The target is the transcription regulator PadR N-terminal domain-containing protein from unclassified Roseburia.

Target sequence: MSNQDTFKKGSVELLVLALLQESNLYGYQISQLVKERSGNILTIPEGSMYPTLYRLEDKGYISGEKRKIGKRLTRVYYHLEPAGKDYLKELLDSFYTVNKAIERVLNYDAAEQCKNAEGDSNE

Starting binder sequence: SVLSAGQVRRLSLILVRFNKKHGFVDYEYFEELAENPEKGQSEAGTRYIREVIAQLAKALPPEDAEIFRREVAAAL

The two are predicted to dock like this:
């Protein structure tokens, strides 16, 4: 339970779109790939996965194709649309920009900034 | 042989869960059966449930299919 519900809705969208850029997948495959590639650290909760897929489809970023699996089962495979590729680029840029900003806050050295400012003043 | 109301209810809940998890969309009927299991208590209803169980067991990855088969067996 420790890491299963840790990432935000926006992170789920990013990962879904990135994986669909590589191949057409159904929802469970996406969750398995996230878990496997993250070394079992990240798990997309089922309560987040399918609402995310539906929303991305409603916005035209992905499309679902129904495939019959035998007589009684229908499975939905998703593929990335061109608008979804553009959105993925936005999400990636935003993700890295925000993470760099967070790192600046966490790694802020107030003593070093103060020392530098005082030094400039003296000379 | 016709399934009992309890069996229909338990099997329907299992079918909803595994269908949703594995990207299948034919689960709304089983959501209804879980609430109204008597609707699945017919020869045709029993046959349909057993057909979906068999097909789903074949469509699941091996480790998930084993878990599914165990849950089905416990629900019978």
């Amino acid at each position: 339970m420790s890491n299963q519900d840790t990432f935000k809705k926006g992170s789920v969208e990013l990962l879904v779109l990135a994986l669909l850029q590589e191949s057409n997948l159904y929802g469970y495959q996406i969750s398995q790939l996230v878990k496997e590639r993250s070394g079992n650290i990240l798990t997309i909760p089922e309560g987040s996965m399918y609402p995310t897929l539906y929303r991305l489809e409603d916005k035209g970023y992905i499309s679902g194709e129904k495939r019959k699996i035998g007589k009684r089962l229908t499975r939905v495979y998703y593929h990335l649309e061109p608008a979804g590729k553009d959105y993925l680029k936005e999400l990636l840029d935003s993700f890295y920009t925000v993470n760099k900003a967070i790192e600046r806050v966490l790694n802020y050295d107030a003593a070093e900034q103060c020392k530098n400012a005082e030094g400039d003043s003296n000379e | 042989s016709v399934l009992s109301a309890g069996q229909v209810r338990r099997l329907s809940l299992i079918l909803v869960r595994f269908n949703k998890k594995h990207g299948f969309v034919d689960y709304e009927y089983f959501e209804e059966l879980a609430e109204n299991p008597e609707k699945g208590q017919s020869e045709a209803g029993t046959r349909y449930i057993r057909e979906v169980i068999a097909q789903l067991a074949k469509a699941l990855p091996p480790e998930d299919a084993e878990i599914f088969r165990r849950e089905v067996a416990a629900a019978l």

All structures and binding outcomes here are computed, and none has been measured.

What happens when binder Lys21 changes to Arg and Gln55 to Asn? The variant is predicted to bind worse, so the start remains the working design. Lys21 rested against target Tyr28, with a backbone hydrogen bond to Tyr50. Gln55 lay along target Lys71, Arg72 and Leu73, hydrogen bonding to the backbone of the first two. The shorter Asn may fall short of that backbone, but the variant cannot be placed reliably, and neither change is tested alone.

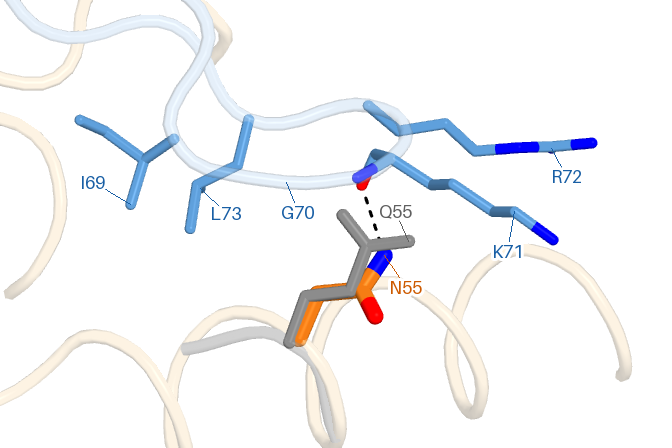
Gln55 to Asn near target Ile69 through Leu73, with the old side chain gray, the new one orange and target residues blue. The close-ups each come from a single predicted structure, whose polar contacts are dashed; the text follows the consensus of the predictions, so the two can differ.

How does binder Ala59 to Asp fare? It comes out behind in the prediction and is dropped. Ala59, in the binder's fourth helix, only grazed target Ile69, Leu73 and Arg75. With Asp, the binding arrangement is uncertain. A charge may be costly to shield from water beside the greasy Ile69 and Leu73, even with an arginine nearby.

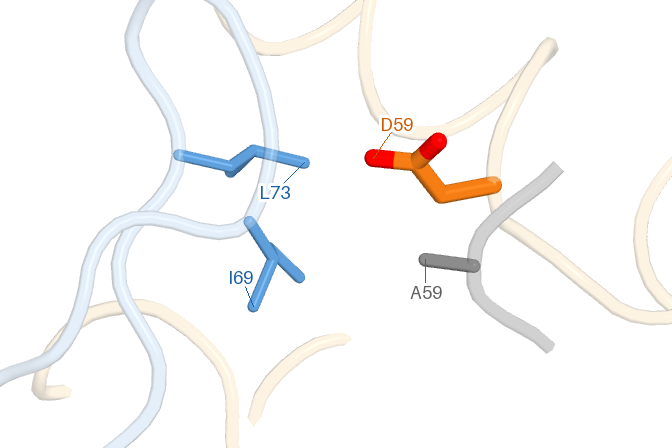
Ala59 to Asp, with target Ile69 and Leu73.

And binder Gly23 to Asp, in the loop after the first helix? This is a large predicted gain, and it becomes the working design. Gly23 offered only backbone hydrogen bonds, to target Tyr50 and Val76. Asp keeps the pairing with Val76 and nestles against target Tyr26, Gly27 and Tyr50. Its side chain hydrogen bonds to Tyr50 and to the backbone of Gly27 and Tyr28. Those two residues begin a target helix, where free backbone NH groups welcome a negative charge, which probably explains the gain.

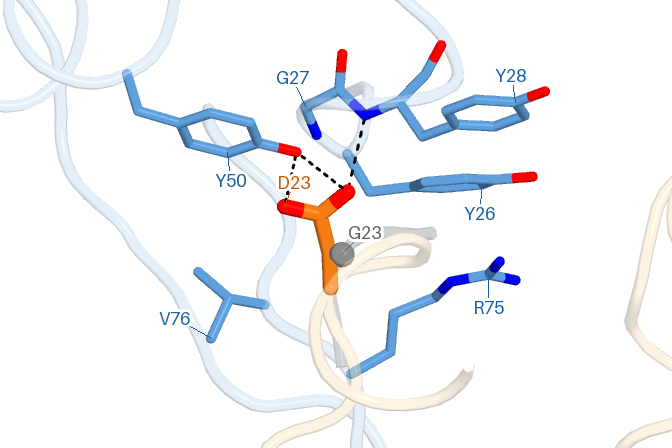
Gly23 to Asp, with target Tyr26, Gly27, Tyr28, Tyr50, Arg75 and Val76.

What if binder His22 changes to Ile and Asp64 to Met? The pair is far inferior by the score and is set aside. Both original residues touched target Tyr28. Asp64 also hydrogen bonded to it, while the backbone of His22 bonded to target Arg75. Replacing a ring and a carboxylate with greasy side chains may suit the tyrosine poorly, but no dependable complex emerges, and the blame cannot be divided.

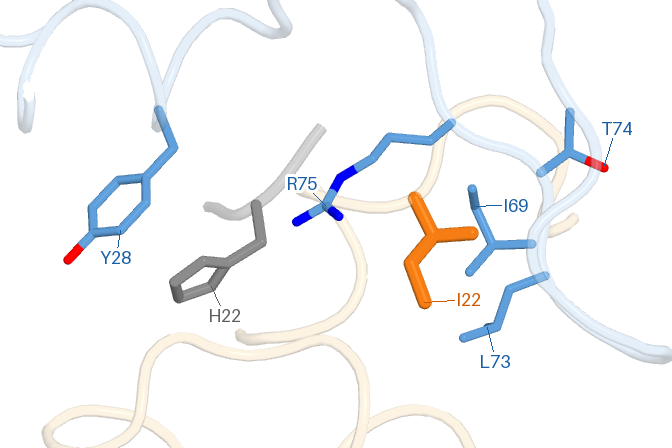
His22 to Ile, with the variant laid onto the earlier design's pose, beside target Tyr28, Ile69, Leu73, Thr74 and Arg75.

What does binder Asp64 to Thr do on its own? It is predicted to bind much worse, and Asp stays. Thr can hydrogen bond, but it is neutral and branched, so it may not reproduce the way Asp meets target Tyr28 from the fifth helix. Its own contacts are unknown because the model cannot settle on a placement.

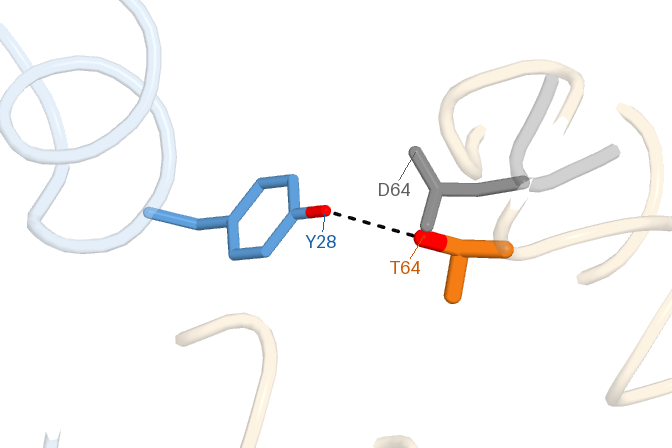
Asp64 to Thr, with target Tyr28.

How about binder Leu56 to Tyr together with Asp64 to Asn? The result is a large predicted loss, again without a trustworthy complex, and neither change is kept. Leu56 sat against target Leu73, where Tyr may be too bulky. Asn keeps the shape of Asp but removes its charge. Met, Thr and Asn at position 64 are all neutral, suggesting that the charge matters in this design, although only Thr is tested alone.

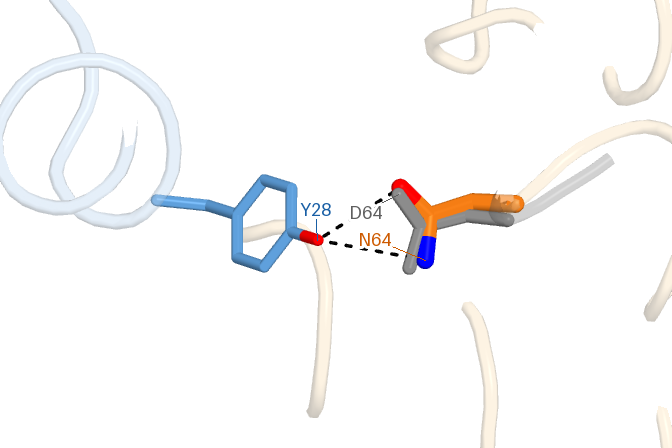
Asp64 to Asn, with target Tyr28.

What comes of lengthening binder Asp26 to Glu? The variant comes out far ahead in the prediction and takes over as the working design. Asp26, in the second helix, hydrogen bonded to both the side chain and the backbone of target Thr74. Glu preserves those bonds and also lies against Leu73 and Thr74, so its extra carbon appears to give a closer fit along this target strand. Meanwhile, binder Asp64 loses its hydrogen bond to target Tyr28, suggesting that this bond is dispensable here.

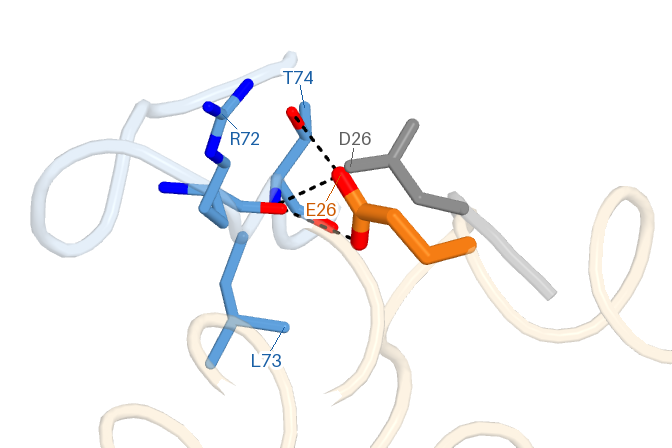
Asp26 to Glu, with target Arg72, Leu73 and Thr74.

Suppose binder Asn19 changes to Leu and Gln55 to Glu? This variant is superior by the score, and both changes enter the working design. Position 19 only brushes target Leu73, before and after. Glu55 retains the hydrogen bonds to the backbone of target Lys71 and Arg72, and its contact with that stretch now extends to Gly70. A negative charge plausibly suits this positive loop, but the credit cannot be assigned to either change alone.

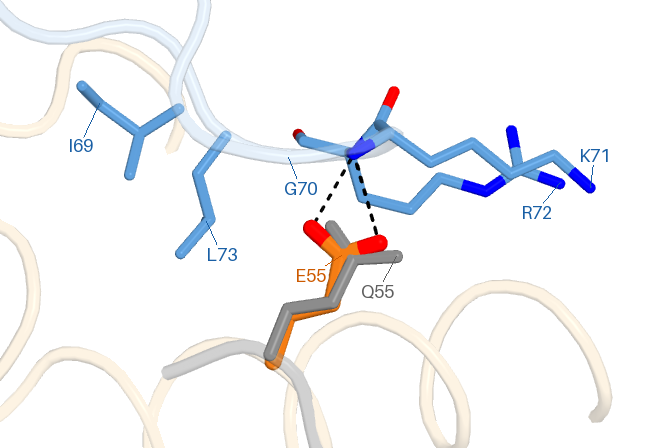
Gln55 to Glu, with target Ile69, Gly70, Lys71, Arg72 and Leu73.

What follows from reversing a charge, binder Glu26 to Lys? It is predicted to bind worse, so Glu remains. The hydrogen bonds to target Thr74 and the close fit against Leu73 and Thr74 disappear, and Lys finds no lasting partner. Asp and Glu can accept hydrogen bonds whereas charged Lys can only donate them, so this site seems to call for an acceptor.

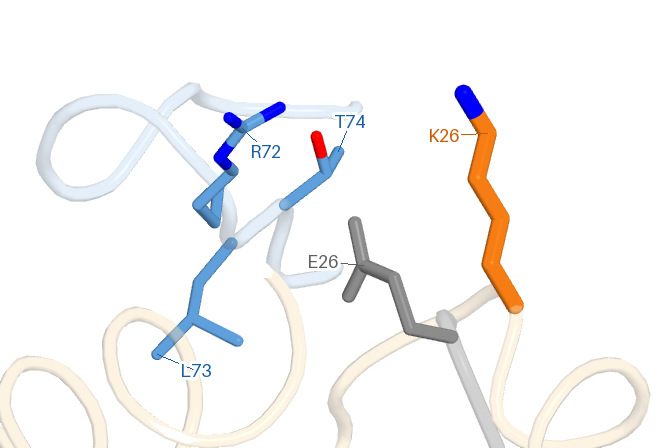
Glu26 to Lys, with target Arg72, Leu73 and Thr74.

Does binder Glu35 to Ala make a difference? The prediction is essentially level, and the working design keeps Glu. Neither side chain at this position in the second helix has any persistent contact with the target, which fits the indifference.

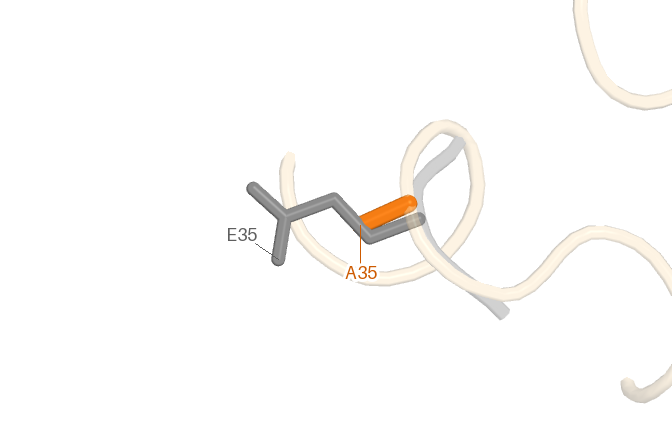
Glu35 to Ala, with no target residue close enough to draw.

What about trimming binder His22 to Ala? This is a predicted loss and is not carried forward. The backbone hydrogen bond to target Arg75 survives, as it needs no particular side chain, but the contact with Tyr28 goes. Elsewhere, binder Leu56 leaves target Leu73, while binder Phe24 meets Thr74 and binder Asp64 regains its bond to Tyr28. Together with the earlier Ile variant, this suggests that the His ring is a useful partner for the tyrosine.

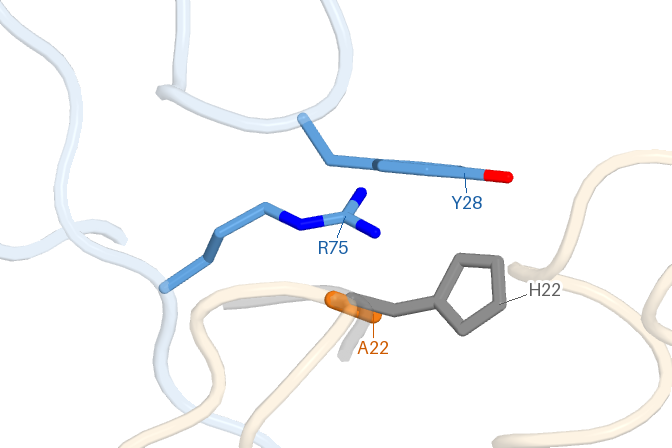
His22 to Ala, with target Tyr28 and Arg75.

How do binder Val25 to Tyr and Tyr48 to Lys fare together? They come out far behind in the prediction and are discarded. Like Val, Tyr25 touches target Thr74 and pairs with its backbone, and it also reaches Lys66. However, binder Asp23 loses its backbone bond to target Val76. Lys48 still touches target Arg72, but puts a positive charge where an aromatic ring lay. Repulsion and the disturbed loop could both contribute, and a new contact from binder Glu26 to Arg72 does not compensate.

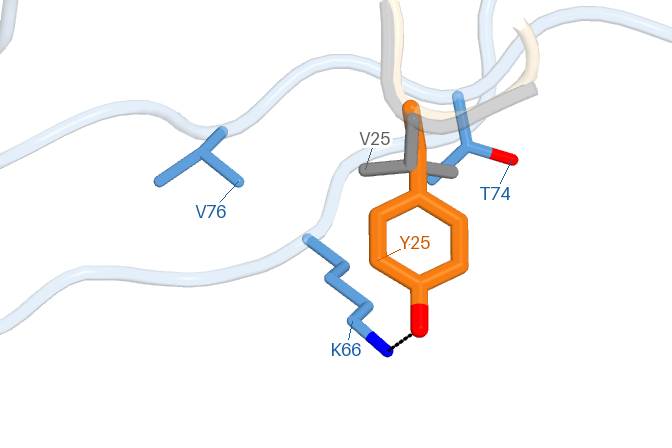
Val25 to Tyr, with target Lys66, Thr74 and Val76.

And binder Val25 to Glu, with Glu51 to Asp? The variant is predicted to bind much worse, leaving the working design as it is. Glu25 holds on to target Thr74 and forms a salt bridge with Lys66. Asp51 preserves the salt bridge to target Arg72, and binder Glu55 adds another. The visible cost is that binder Asp23 no longer rests on target Gly27. These contacts do not readily explain so large a drop, but they show that extra salt bridges need not improve a prediction.

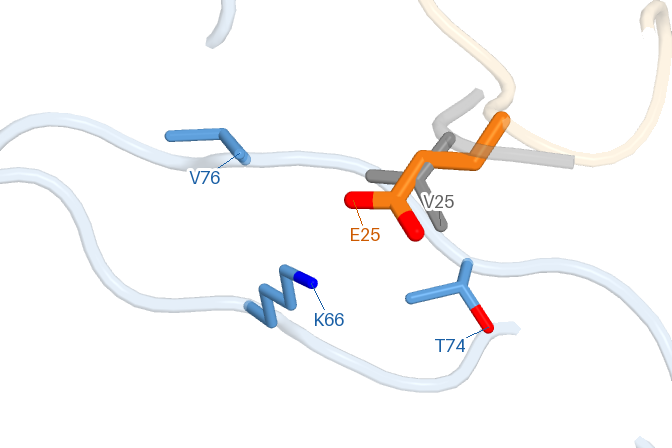
Val25 to Glu, with target Lys66, Thr74 and Val76.

What happens with binder Phe24 to Met? The two designs are about even by the score, and Phe is retained. From the binder's loop, either side chain lies against target Ile69, Leu73 and Arg75. This patch appears to need a sizeable hydrophobic group, with or without a ring.

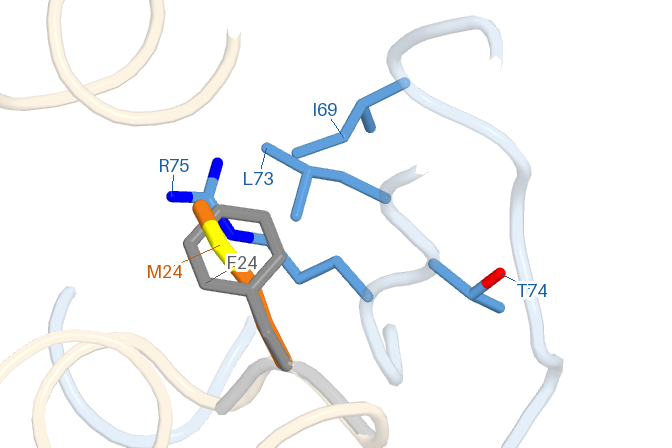
Phe24 to Met, with target Ile69, Leu73, Thr74 and Arg75.

What if binder Phe30 changes to Leu and Glu66 to Ala? Predicted binding is about the same, so neither is adopted. Both positions stay clear of the target, though contacts shift elsewhere. Binder Val25 reaches target Lys66 and Val76. Binder Glu26 gains a salt bridge to Lys66 but gives up Leu73 and its bond to the Thr74 backbone, and binder Glu51 sits less closely against target Arg72. These shifts may roughly cancel.

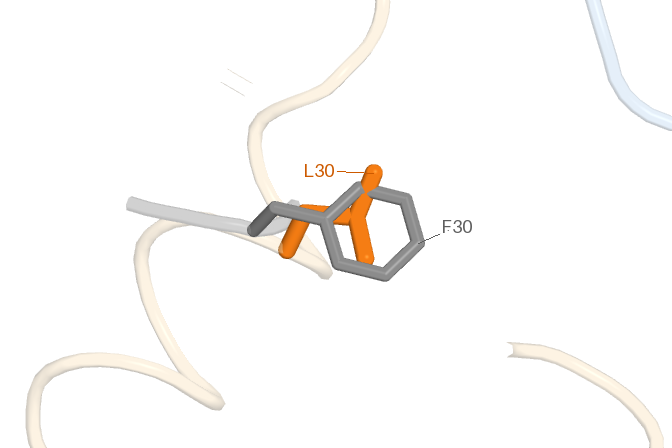
Phe30 to Leu, with the old binder laid onto the new pose and no target residue close enough to draw.

What does binder Val25 to Lys do alone? It brings a large predicted loss, and Val stays. Lys keeps the contact and backbone pairing with target Thr74 and also touches Val76. Binder Asp23, however, loses its hydrogen bonds to the backbone of target Gly27 and Val76, despite newly touching Arg75. Every variant with a longer side chain at position 25 costs Asp23 some contact, whatever the charge. Compact, branched Val may therefore help hold that loop in place.

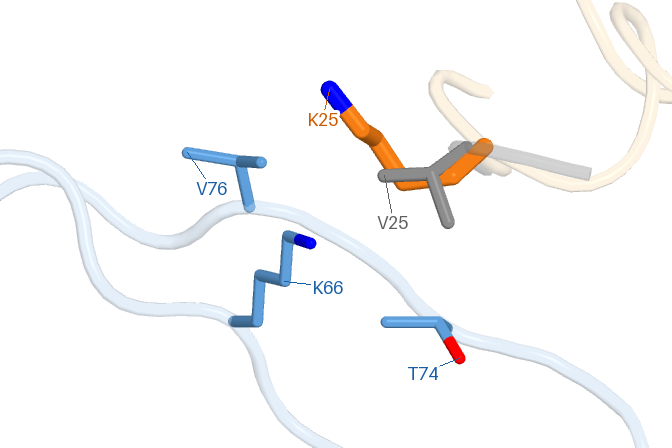
Val25 to Lys, with target Lys66, Thr74 and Val76.

The best design overall carries Asn19 to Leu, Gly23 to Asp, Asp26 to Glu and Gln55 to Glu. It is predicted to bind far better than the start, with a confidently modelled interface.

Final binder sequence: SVLSAGQVRRLSLILVRFLKKHDFVEYEYFEELAENPEKGQSEAGTRYIREVIAELAKALPPEDAEIFRREVAAAL

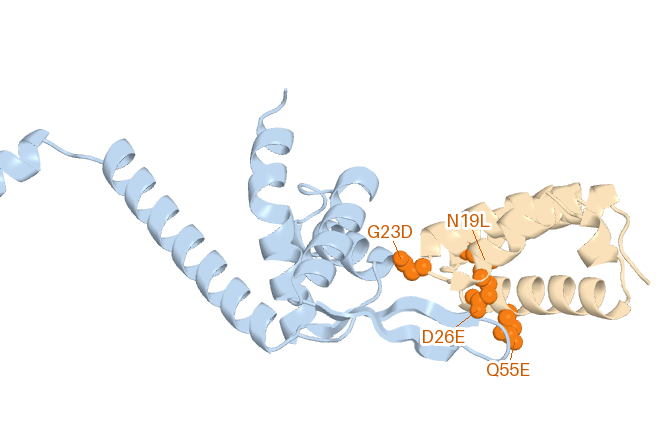
The whole final complex, with the target pale blue, the binder pale orange and side chains that differ from the start as orange spheres.

For this target, the predictions favor an interface centered on binder positions 22 to 26. They favor His at 22 against target Tyr28, and Asp at 23 bonding to Tyr50 and the helix start at Gly27 and Tyr28. Position 24 suits a hydrophobic Phe or Met over target Ile69, Leu73 and Arg75. Position 25 suits compact Val, paired with the backbone of target Thr74, and position 26 suits Glu, bonded to that same threonine.

The binder's fourth helix supplies the other main contact. The favored design surrounds target Arg72 with aromatic Tyr48, acidic Glu51 and nonpolar Val52, sets Glu55 against the loop's backbone, and rests Leu56 on target Leu73, though none of these is tested alone.

The predictions argue against longer side chains at binder position 25, Lys at 26, Ala at 22 and Asp at 59. Positive charge at 48 and neutral replacements for Asp64 also call for caution. Above all, they favor acidic side chains placed to accept hydrogen bonds from the target's backbone, and give little reason to add salt bridges for their own sake.